Editing a minibinder against a plant D-aminoacyl-tRNA deacylase

Our target is D-aminoacyl-tRNA deacylase from Viridiplantae.

Target sequence: MRAVVQRVLSASVEVEGRVVSAIGPGLLVLVGVHEADTDADADYICRKVLNMRLFPNEKTEKAWDQSVLQRKFEVLLVSQFTLYGILKGNKPDFHVAMPPAKAKPFYASLVEKFQKSYSADAVKDGIFGAMMKVSLVNDGPVTMQVDSSSLQNPAQSSNGDVGSVGDNEAQVPKETS

Starting binder: QDIYLNGYVPYYMNLAELDPKKAEKQLREFYKANGYKITEKELQKILKLAKEGRLEKLIVRKGKLEIYYN

The two are predicted to dock like this:
Amino acid sequence: MRAVVQRVLSASVEVEGRVVSAIGPGLLVLVGVHEADTDADADYICRKVLNMRLFPNEKTEKAWDQSVLQRKFEVLLVSQFTLYGILKGNKPDFHVAMPPAKAKPFYASLVEKFQKSYSADAVKDGIFGAMMKVSLVNDGPVTMQVDSSSLQNPAQSSNGDVGSVGDNEAQVPKETS
Amino acid sequence: QDIYLNGYVPYYMNLAELDPKKAEKQLREFYKANGYKITEKELQKILKLAKEGRLEKLIVRKGKLEIYYN
Repeated sequence: MRAVVQRVLSASVEVEGRVVSAIGPGLLVLVGVHEADTDADADYICRKVLNMRLFPNEKTEKAWDQSVLQRKFEVLLVSQFTLYGILKGNKPDFHVAMPPAKAKPFYASLVEKFQKSYSADAVKDGIFGAMMKVSLVNDGPVTMQVDSSSLQNPAQSSNGDVGSVGDNEAQVPKETS
Repeated sequence: QDIYLNGYVPYYMNLAELDPKKAEKQLREFYKANGYKITEKELQKILKLAKEGRLEKLIVRKGKLEIYYN
């Protein structure tokens, strides 16, 4: 499972000329589901996205100090199978992406996991399978990539150091004052 | 309820070119899982348009499949 996480001042999803979901300050999260993904992959992505420290501290203004949970900000989830696009020459191939029949209920389960782990009111989604116009104001910009494949092969996802799998305290660059 | 597959048009255009039998099986499974009884005529039209790179939109509204193409 892959996620592209963008820190936003605002984001929205439009389907057929109508805004179906919108958030203020928070995270826009594009999620690609792999054909081999399980609930363990969903758990990993949910935990990493909700706990990564991309926001300044509310009181001290220290950069990269608080998560979306700690700031009580919003999350907009958008299903994006093209994160598993593989270029064969200049032509994308999507054969490793989870097929839509399986992906639709799997993705719905992922949205529910985010809502249960954080808040039903703060976690919003688009419409699975729809062509979505996604609008955002990126705050920074700040963009992070998360890949759950590190659960299967920790040694291949790092320089042989399995201790790099864990909380997000080392994953976000902090600006030195 | 509307059933959207528009966002997966690129997925099925790619799959119909590489493995049309797999594309057919997956489209049947998708519409069955979502409560739309796709006809053989509709399914073969989608597969032909996808293989030709002409498929644009797939939406079920009010119990009818709308197929848009160029």

All structures here are computed, and the effects on binding are estimates that no experiment has tested.

We begin with tyrosine 4 to methionine and glycine 7 to leucine, and predicted affinity falls steeply. In the starting design, our baseline, the binder's loop residue Tyr4 lies against the target's Val15, Glu16, Ile127, Gly129 and Ala130, hydrogen bonding to Glu16. Gly7, in the first helix, makes a backbone hydrogen bond with the target's Gly129. The candidate finds no reliable placement, and either edit could be responsible.

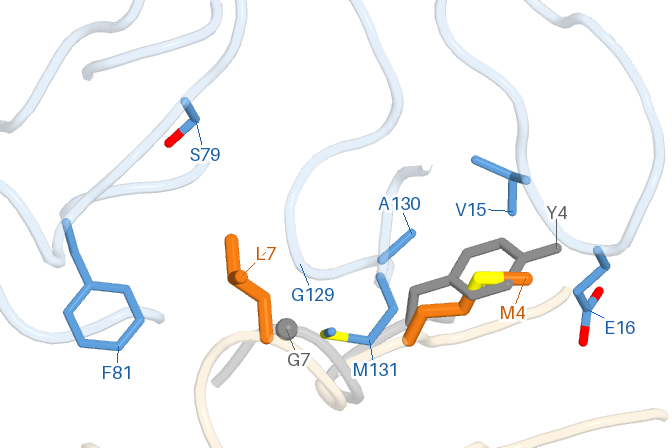
Tyrosine 4 to methionine and glycine 7 to leucine near target Val15, Glu16 and Gly129, with old side chains gray, new ones orange and target residues blue. Only one of the repeated predictions is pictured each time, with dashes for its possible hydrogen bonds; a bond that most other predictions lack is treated as absent in the text.

Carrying proline 10 to glycine and glutamate 17 to glycine, the binder is expected to attach about as firmly as before. Position 10 only grazes the target's Phe94 either way. Losing Glu17 removes a salt bridge to the target's Lys91, which suggests that this pairing contributes little. The baseline stays.

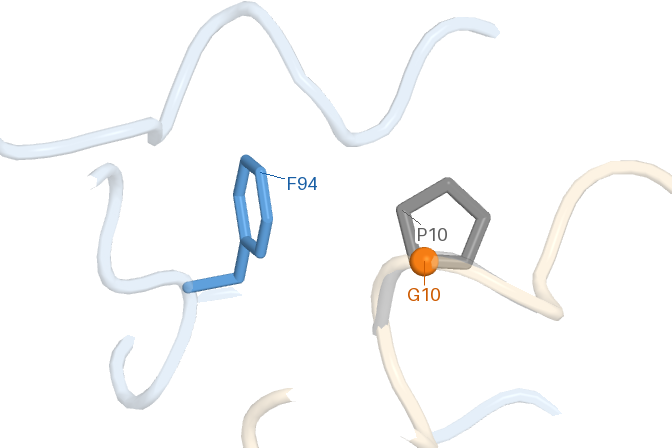
Proline 10 to glycine, beside target Phe94.

Predicted binding, given tyrosine 4 to tryptophan, proline 10 to leucine, tyrosine 11 to methionine and glutamine 26 to threonine, drops sharply. The binder's Tyr11 normally meets the target's Phe81, Phe94 and Pro100, and Gln26, in the second helix, rests on the target's Pro99. With no dependable model of the new complex, we cannot tell which change matters.

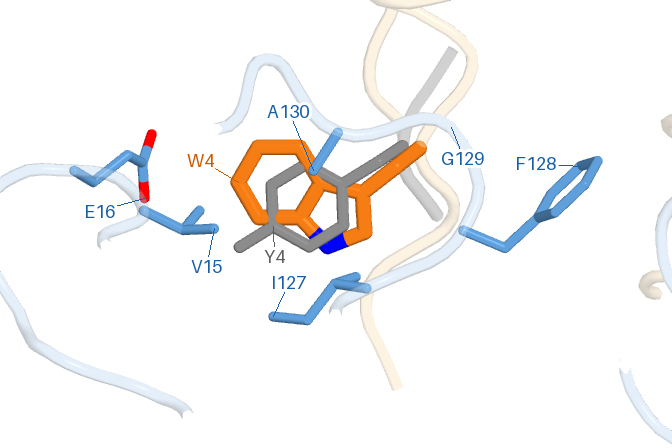
Tyrosine 4 to tryptophan, with target Val15, Glu16 and Ile127 through Ala130.

With tyrosine 4 to asparagine and tyrosine 11 to methionine, affinity is expected to decrease a great deal. Again the binder has no convincing position on the target. Both edits remove rings from largely nonpolar surfaces, so lost packing is a plausible cause.

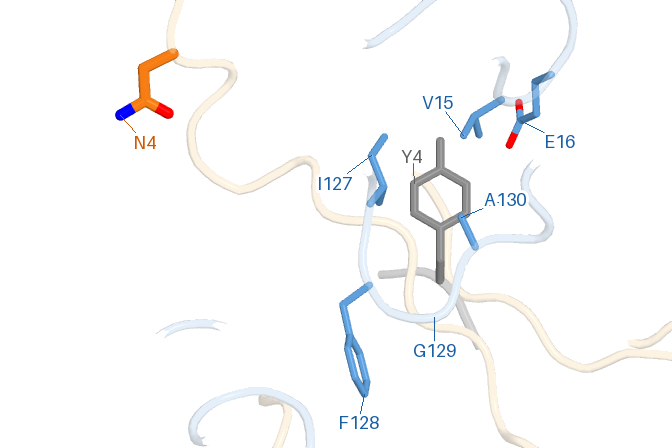
Tyrosine 4 to asparagine, laid onto the baseline's pose near target Val15, Glu16 and Ile127.

Carrying tyrosine 12 to phenylalanine and lysine 32 to glutamate, the binder is predicted to hold more firmly. Either ring at position 12 sits against the target's Pro100, a nonpolar partner with no need for a hydroxyl. Position 32 makes no lasting contact with either charge. The contacts do not explain the gain, but both edits enter the baseline.

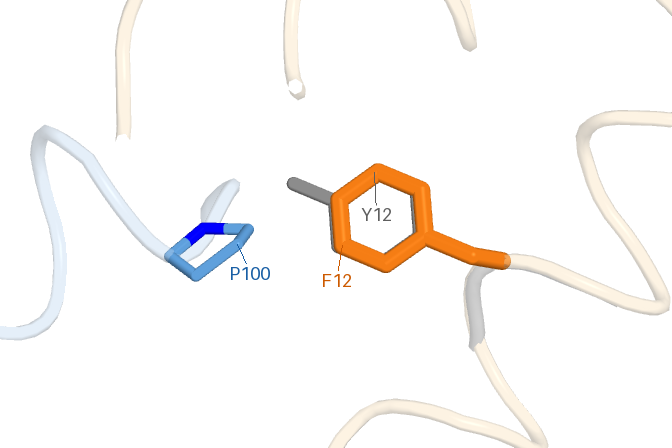
Tyrosine 12 to phenylalanine, beside target Pro100.

Modeled binding, given asparagine 14 to threonine and glutamate 29 to arginine, drops. The binder's Asn14 hydrogen bonds to the backbone of the target's Pro92, whereas threonine only leans on nearby Phe94. Position 29 hardly reaches the target's Ala101 in either form. The lost bond may be the cost, though the charge reversal could also matter.

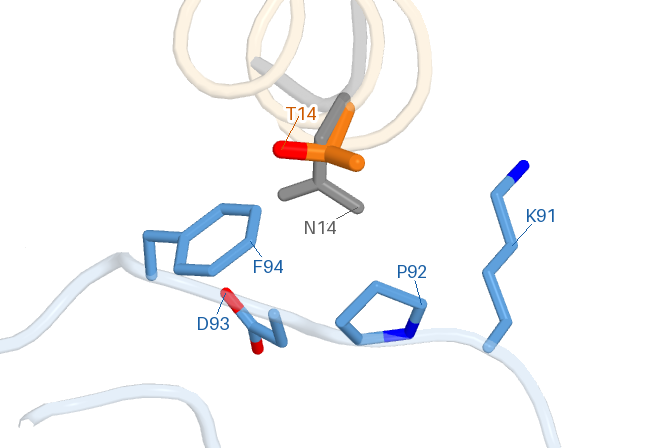
Asparagine 14 to threonine, with target Lys91 through Phe94.

With glycine 7 to lysine and phenylalanine 30 to tyrosine, affinity is predicted to stay put. Lys7 keeps the backbone bond to the target's Gly129, adds a hydrogen bond to Gln80, and lies along Phe81 and Met131. Tyr30 keeps the target's Pro100 and Ala101 and reaches Lys104, while the binder's Tyr8 loses touch with Gly129. Added contacts need not raise predicted affinity, and we keep the baseline.

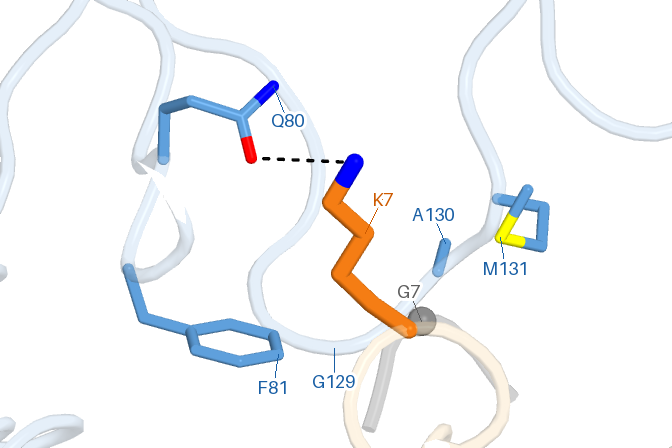
Glycine 7 to lysine, with target Gln80, Phe81, Gly129 and Met131.

Carrying tyrosine 4 to histidine, glycine 7 to lysine, asparagine 14 to tryptophan and asparagine 34 to glutamate, the binder is expected to attach more firmly. Trp14 spreads across the target's Asp93, Phe94 and His95 and hydrogen bonds to Asp93. Glu34 turns a hydrogen bond with the target's Lys104 into a salt bridge, and Lys7 again reaches Gln80.

There are apparent costs too. His4 gives up the target's Val15 and Glu16, the binder's Asp2 comes near the like-charged Glu16, and Glu17 loses its salt bridge. The broad ring and the new charge pair plausibly outweigh these, although neither is tested alone. All four edits go forward.

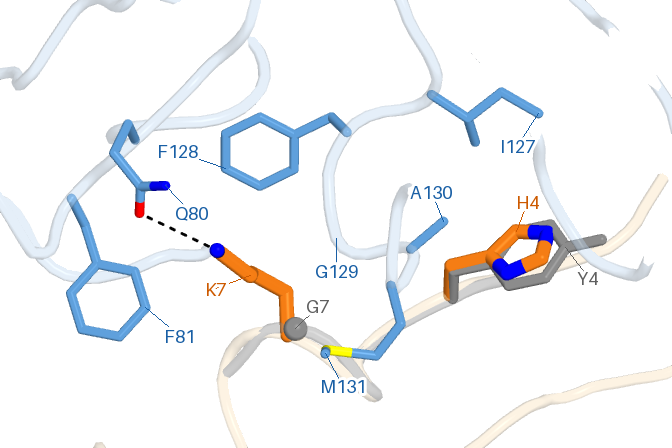
Tyrosine 4 to histidine and glycine 7 to lysine, with target Gln80, Phe81 and Ile127 through Met131.

Predicted binding, given histidine 4 to tyrosine and asparagine 6 to serine, rises. The restored tyrosine regains the target's Val15, and the binder's Asp2 no longer sits close to Glu16. Ser6 makes the same backbone bond to the target's Gly129 that asparagine did. Fuller coverage by the larger ring may help, but the edits share the credit, and both join the baseline.

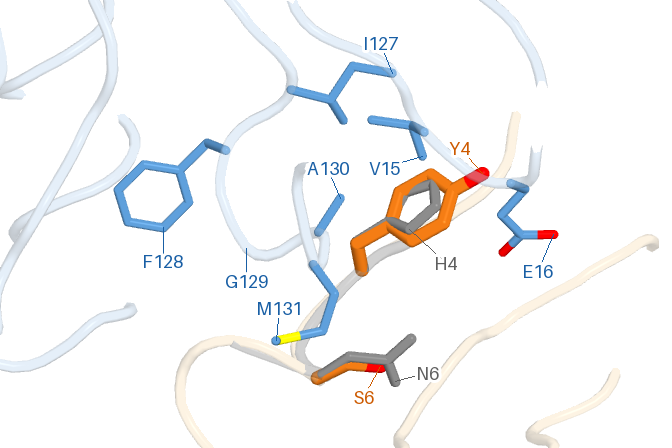
Histidine 4 to tyrosine and asparagine 6 to serine, near target Val15, Ile127 and Gly129.

With leucine 5 to tyrosine and serine 6 to alanine, computed affinity decreases sharply. Position 5 still touches the target's Pro100, and Ala6 keeps the backbone bond while picking up Met131. However, the binder's Phe12 loses Pro100, and Tyr11 gains Pro99. Perhaps the bulkier Tyr5 disturbs the packing there. Serine also caps the start of a helix well, which alanine cannot do.

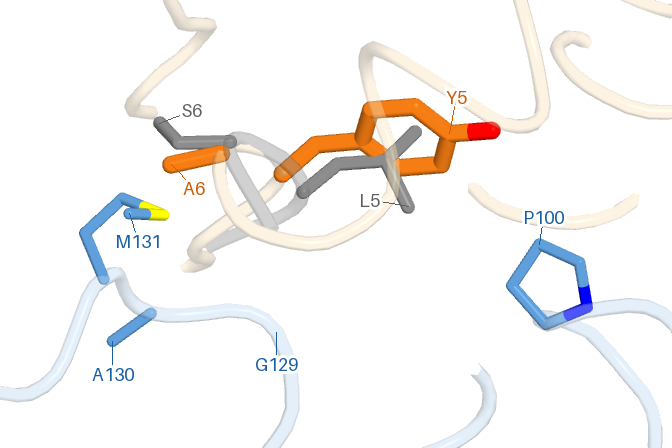
Leucine 5 to tyrosine and serine 6 to alanine, with target Pro100, Gly129 and Met131.

Carrying lysine 7 to phenylalanine, tyrosine 8 to valine, glutamate 29 to isoleucine and phenylalanine 30 to tyrosine, the binder is predicted to hold far less firmly. Tyr8 spans the target's Phe81, Pro100 and Phe128, but valine reaches only Pro100. Phe7 cannot hydrogen bond to the target's Gln80, and the binder's Leu5 and Gln26 lose their proline partners. Contacts at positions 29 and 30 are unchanged, so the thinner packing at position 8 is a leading suspect.

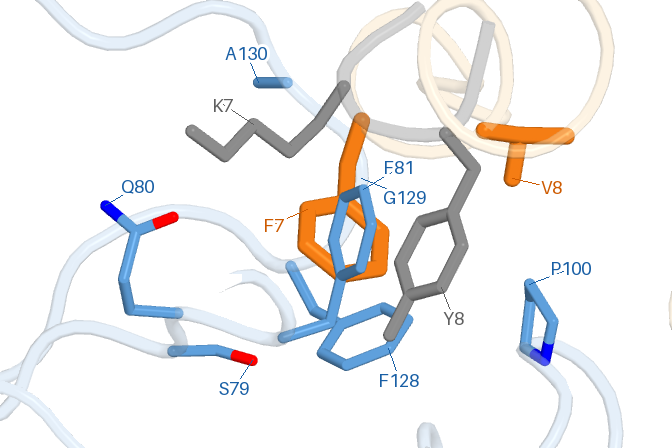
Lysine 7 to phenylalanine and tyrosine 8 to valine, near target Gln80, Phe81, Pro100 and Phe128.

Computed binding, given serine 6 to asparagine and tryptophan 14 to asparagine, drops. The backbone bond at position 6 survives, but Asn14 merely brushes the target's Pro92, Asp93 and Phe94. The tryptophan's broad contact and hydrogen bond are gone, and the binder's Asp2 again approaches the target's Glu16. Either could account for the predicted loss.

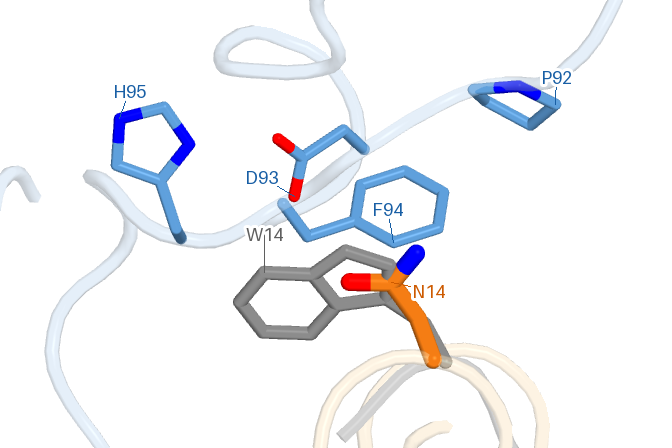
Tryptophan 14 to asparagine, with target Pro92 through His95.

With tyrosine 4 to methionine, proline 10 to tyrosine, glutamine 26 to glutamate and glutamate 29 to aspartate, affinity is expected to decrease. Like histidine, Met4 keeps the target's Ile127, Gly129 and Ala130 but misses Val15. Tyr10 adds packing on the target's Pro92 and Phe94, while positions 26 and 29 keep their partners. The result fits a preference for tyrosine at position 4 without proving it.

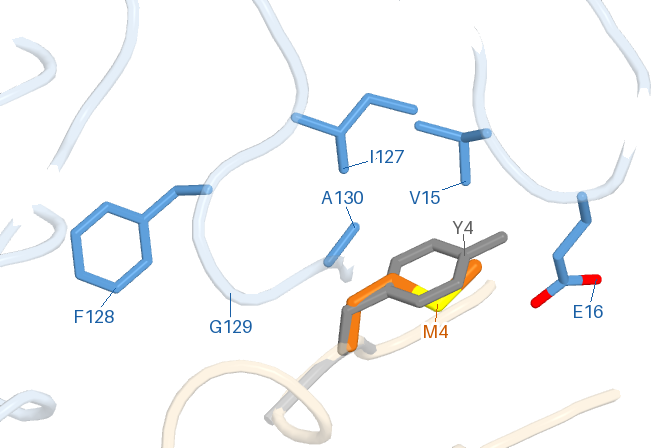
Tyrosine 4 to methionine, with target Val15, Glu16 and Ile127 through Ala130.

Carrying lysine 7 to valine and tyrosine 11 to isoleucine, the binder is expected to attach much less firmly. Val7 loses the bond to the target's Gln80, and Ile11 keeps Phe81 and Phe94 but falls short of Pro100. The binder's Phe12 also leaves Pro100, and Trp14 loses both Phe94 and its bond to Asp93. Both new residues branch close to the backbone and suit helices poorly, which may unsettle this whole face.

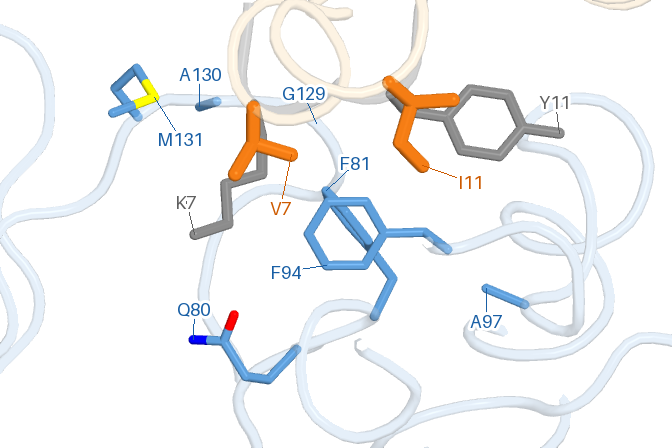
Lysine 7 to valine and tyrosine 11 to isoleucine, with target Gln80, Phe81, Phe94 and Gly129.

Predicted binding, given lysine 7 to glycine and threonine 39 to serine, stays level. Position 39 lies in a loop with no sustained target contact. Gly7 gives up the target's Gln80 and Phe81 but keeps the backbone bond to Gly129, against which the binder's Tyr8 now packs in place of Tyr4. The lysine side chain therefore looks dispensable, though it remains in the baseline.

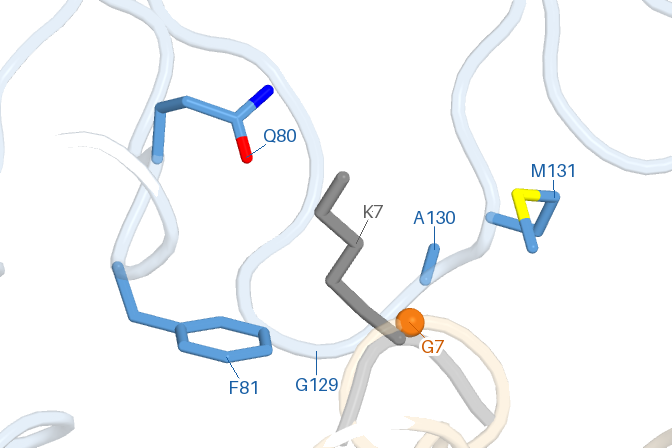
Lysine 7 to glycine, with target Gln80, Phe81 and Gly129.

With tryptophan 14 to glutamine and glutamate 34 to asparagine, affinity is predicted to decrease. Gln14 hydrogen bonds to the target's backbone at Pro92 and Phe94 but covers less surface, and the binder's Tyr11 loses Phe94. Asn34 offers the target's Lys104 a neutral hydrogen bond instead of a salt bridge. These polar contacts apparently cannot replace the ring and the charge together.

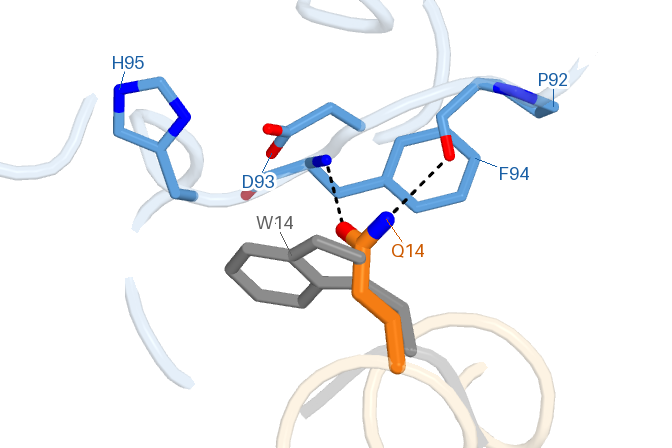
Tryptophan 14 to glutamine, with target Pro92 through His95.

Carrying lysine 7 to valine, proline 10 to threonine, phenylalanine 12 to tyrosine and glutamine 26 to leucine, the binder is predicted to hold far less firmly. Val7 gives up the target's Gln80 and Phe81, while Thr10, Tyr12 and Leu26 touch its Phe94, Pro100 and Pro99, respectively. Since glycine sheds the same contacts without apparent cost, their loss hardly explains this. Valine's shape may be at fault, though it is never tested alone.

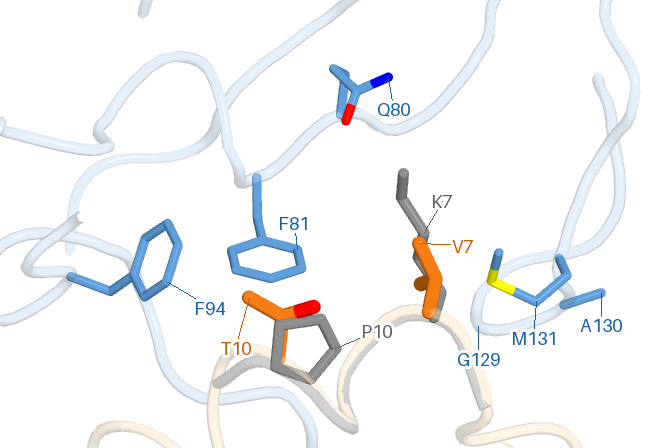
Lysine 7 to valine and proline 10 to threonine, near target Gln80, Phe81, Phe94 and Gly129.

Modeled binding, given leucine 5 to methionine, tyrosine 8 to phenylalanine, tryptophan 14 to serine and arginine 61 to lysine, drops. Met5 and Phe8 keep their target partners and add Gly129, and Lys61 preserves a strand's salt bridge to the target's Glu16. Ser14, however, scarcely touches the surface tryptophan covered, making it the likeliest cause, although the binder's Tyr4 also loses Val15.

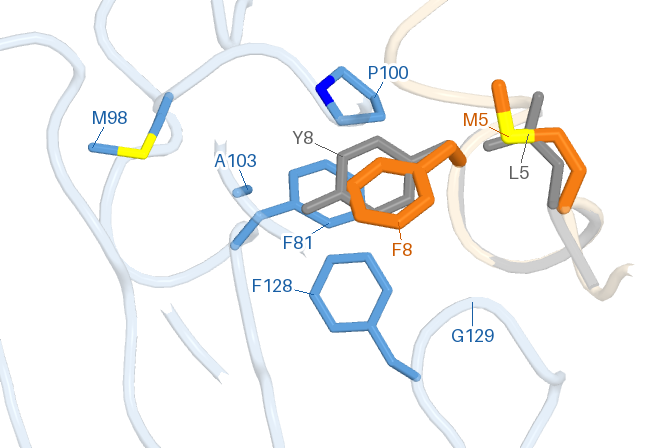
Leucine 5 to methionine and tyrosine 8 to phenylalanine, with target Phe81, Pro100, Phe128 and Gly129.

The best design overall is the baseline that emerges from histidine 4 to tyrosine and asparagine 6 to serine. It differs from the start at Ser6, Lys7, Phe12, Trp14, Glu32 and Glu34, and is predicted to bind far better, with a confidently modeled interface.

Final binder: QDIYLSKYVPYFMWLAELDPKKAEKQLREFYEAEGYKITEKELQKILKLAKEGRLEKLIVRKGKLEIYYN

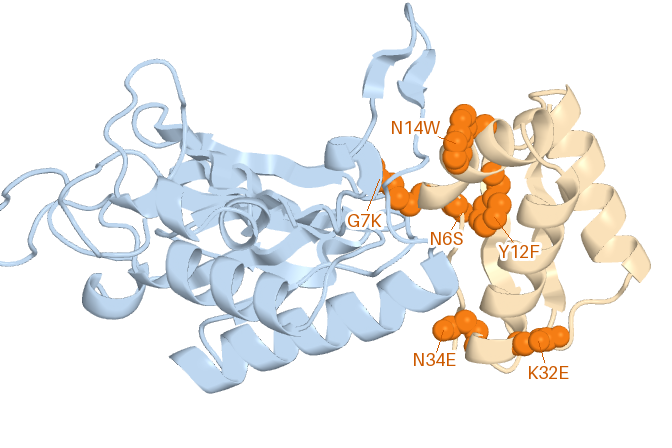
The final complex, with the target pale blue, the binder pale orange and side chains that differ from the start as orange spheres.

So what does this target want? The predictions favor a first helix rich in aromatic side chains. The binder's Tyr8 and Tyr11 cover the target's Phe81 and Pro100, with Leu5, Phe12 and Phe30 also gathered around that proline. Tyr4 reaches from the target's Val15 to Ile127, and Trp14 supplies a broad ring and a hydrogen bond at Asp93 through His95.

Positions 6 and 7 bond to the target's Gly129 through their backbones, with serine favored at 6 and either lysine or glycine at 7. Around this core, Gln26 rests on the target's Pro99, while an acid at 34 and a base at 61 complement its Lys104 and Glu16.

The predictions argue against smaller residues at 14, nonaromatic ones at 4, 8 or 11, a bulky ring at 5, and valine, leucine or phenylalanine at 7. Because every candidate combines edits, these are patterns across candidates, and the share of any single residue remains uncertain.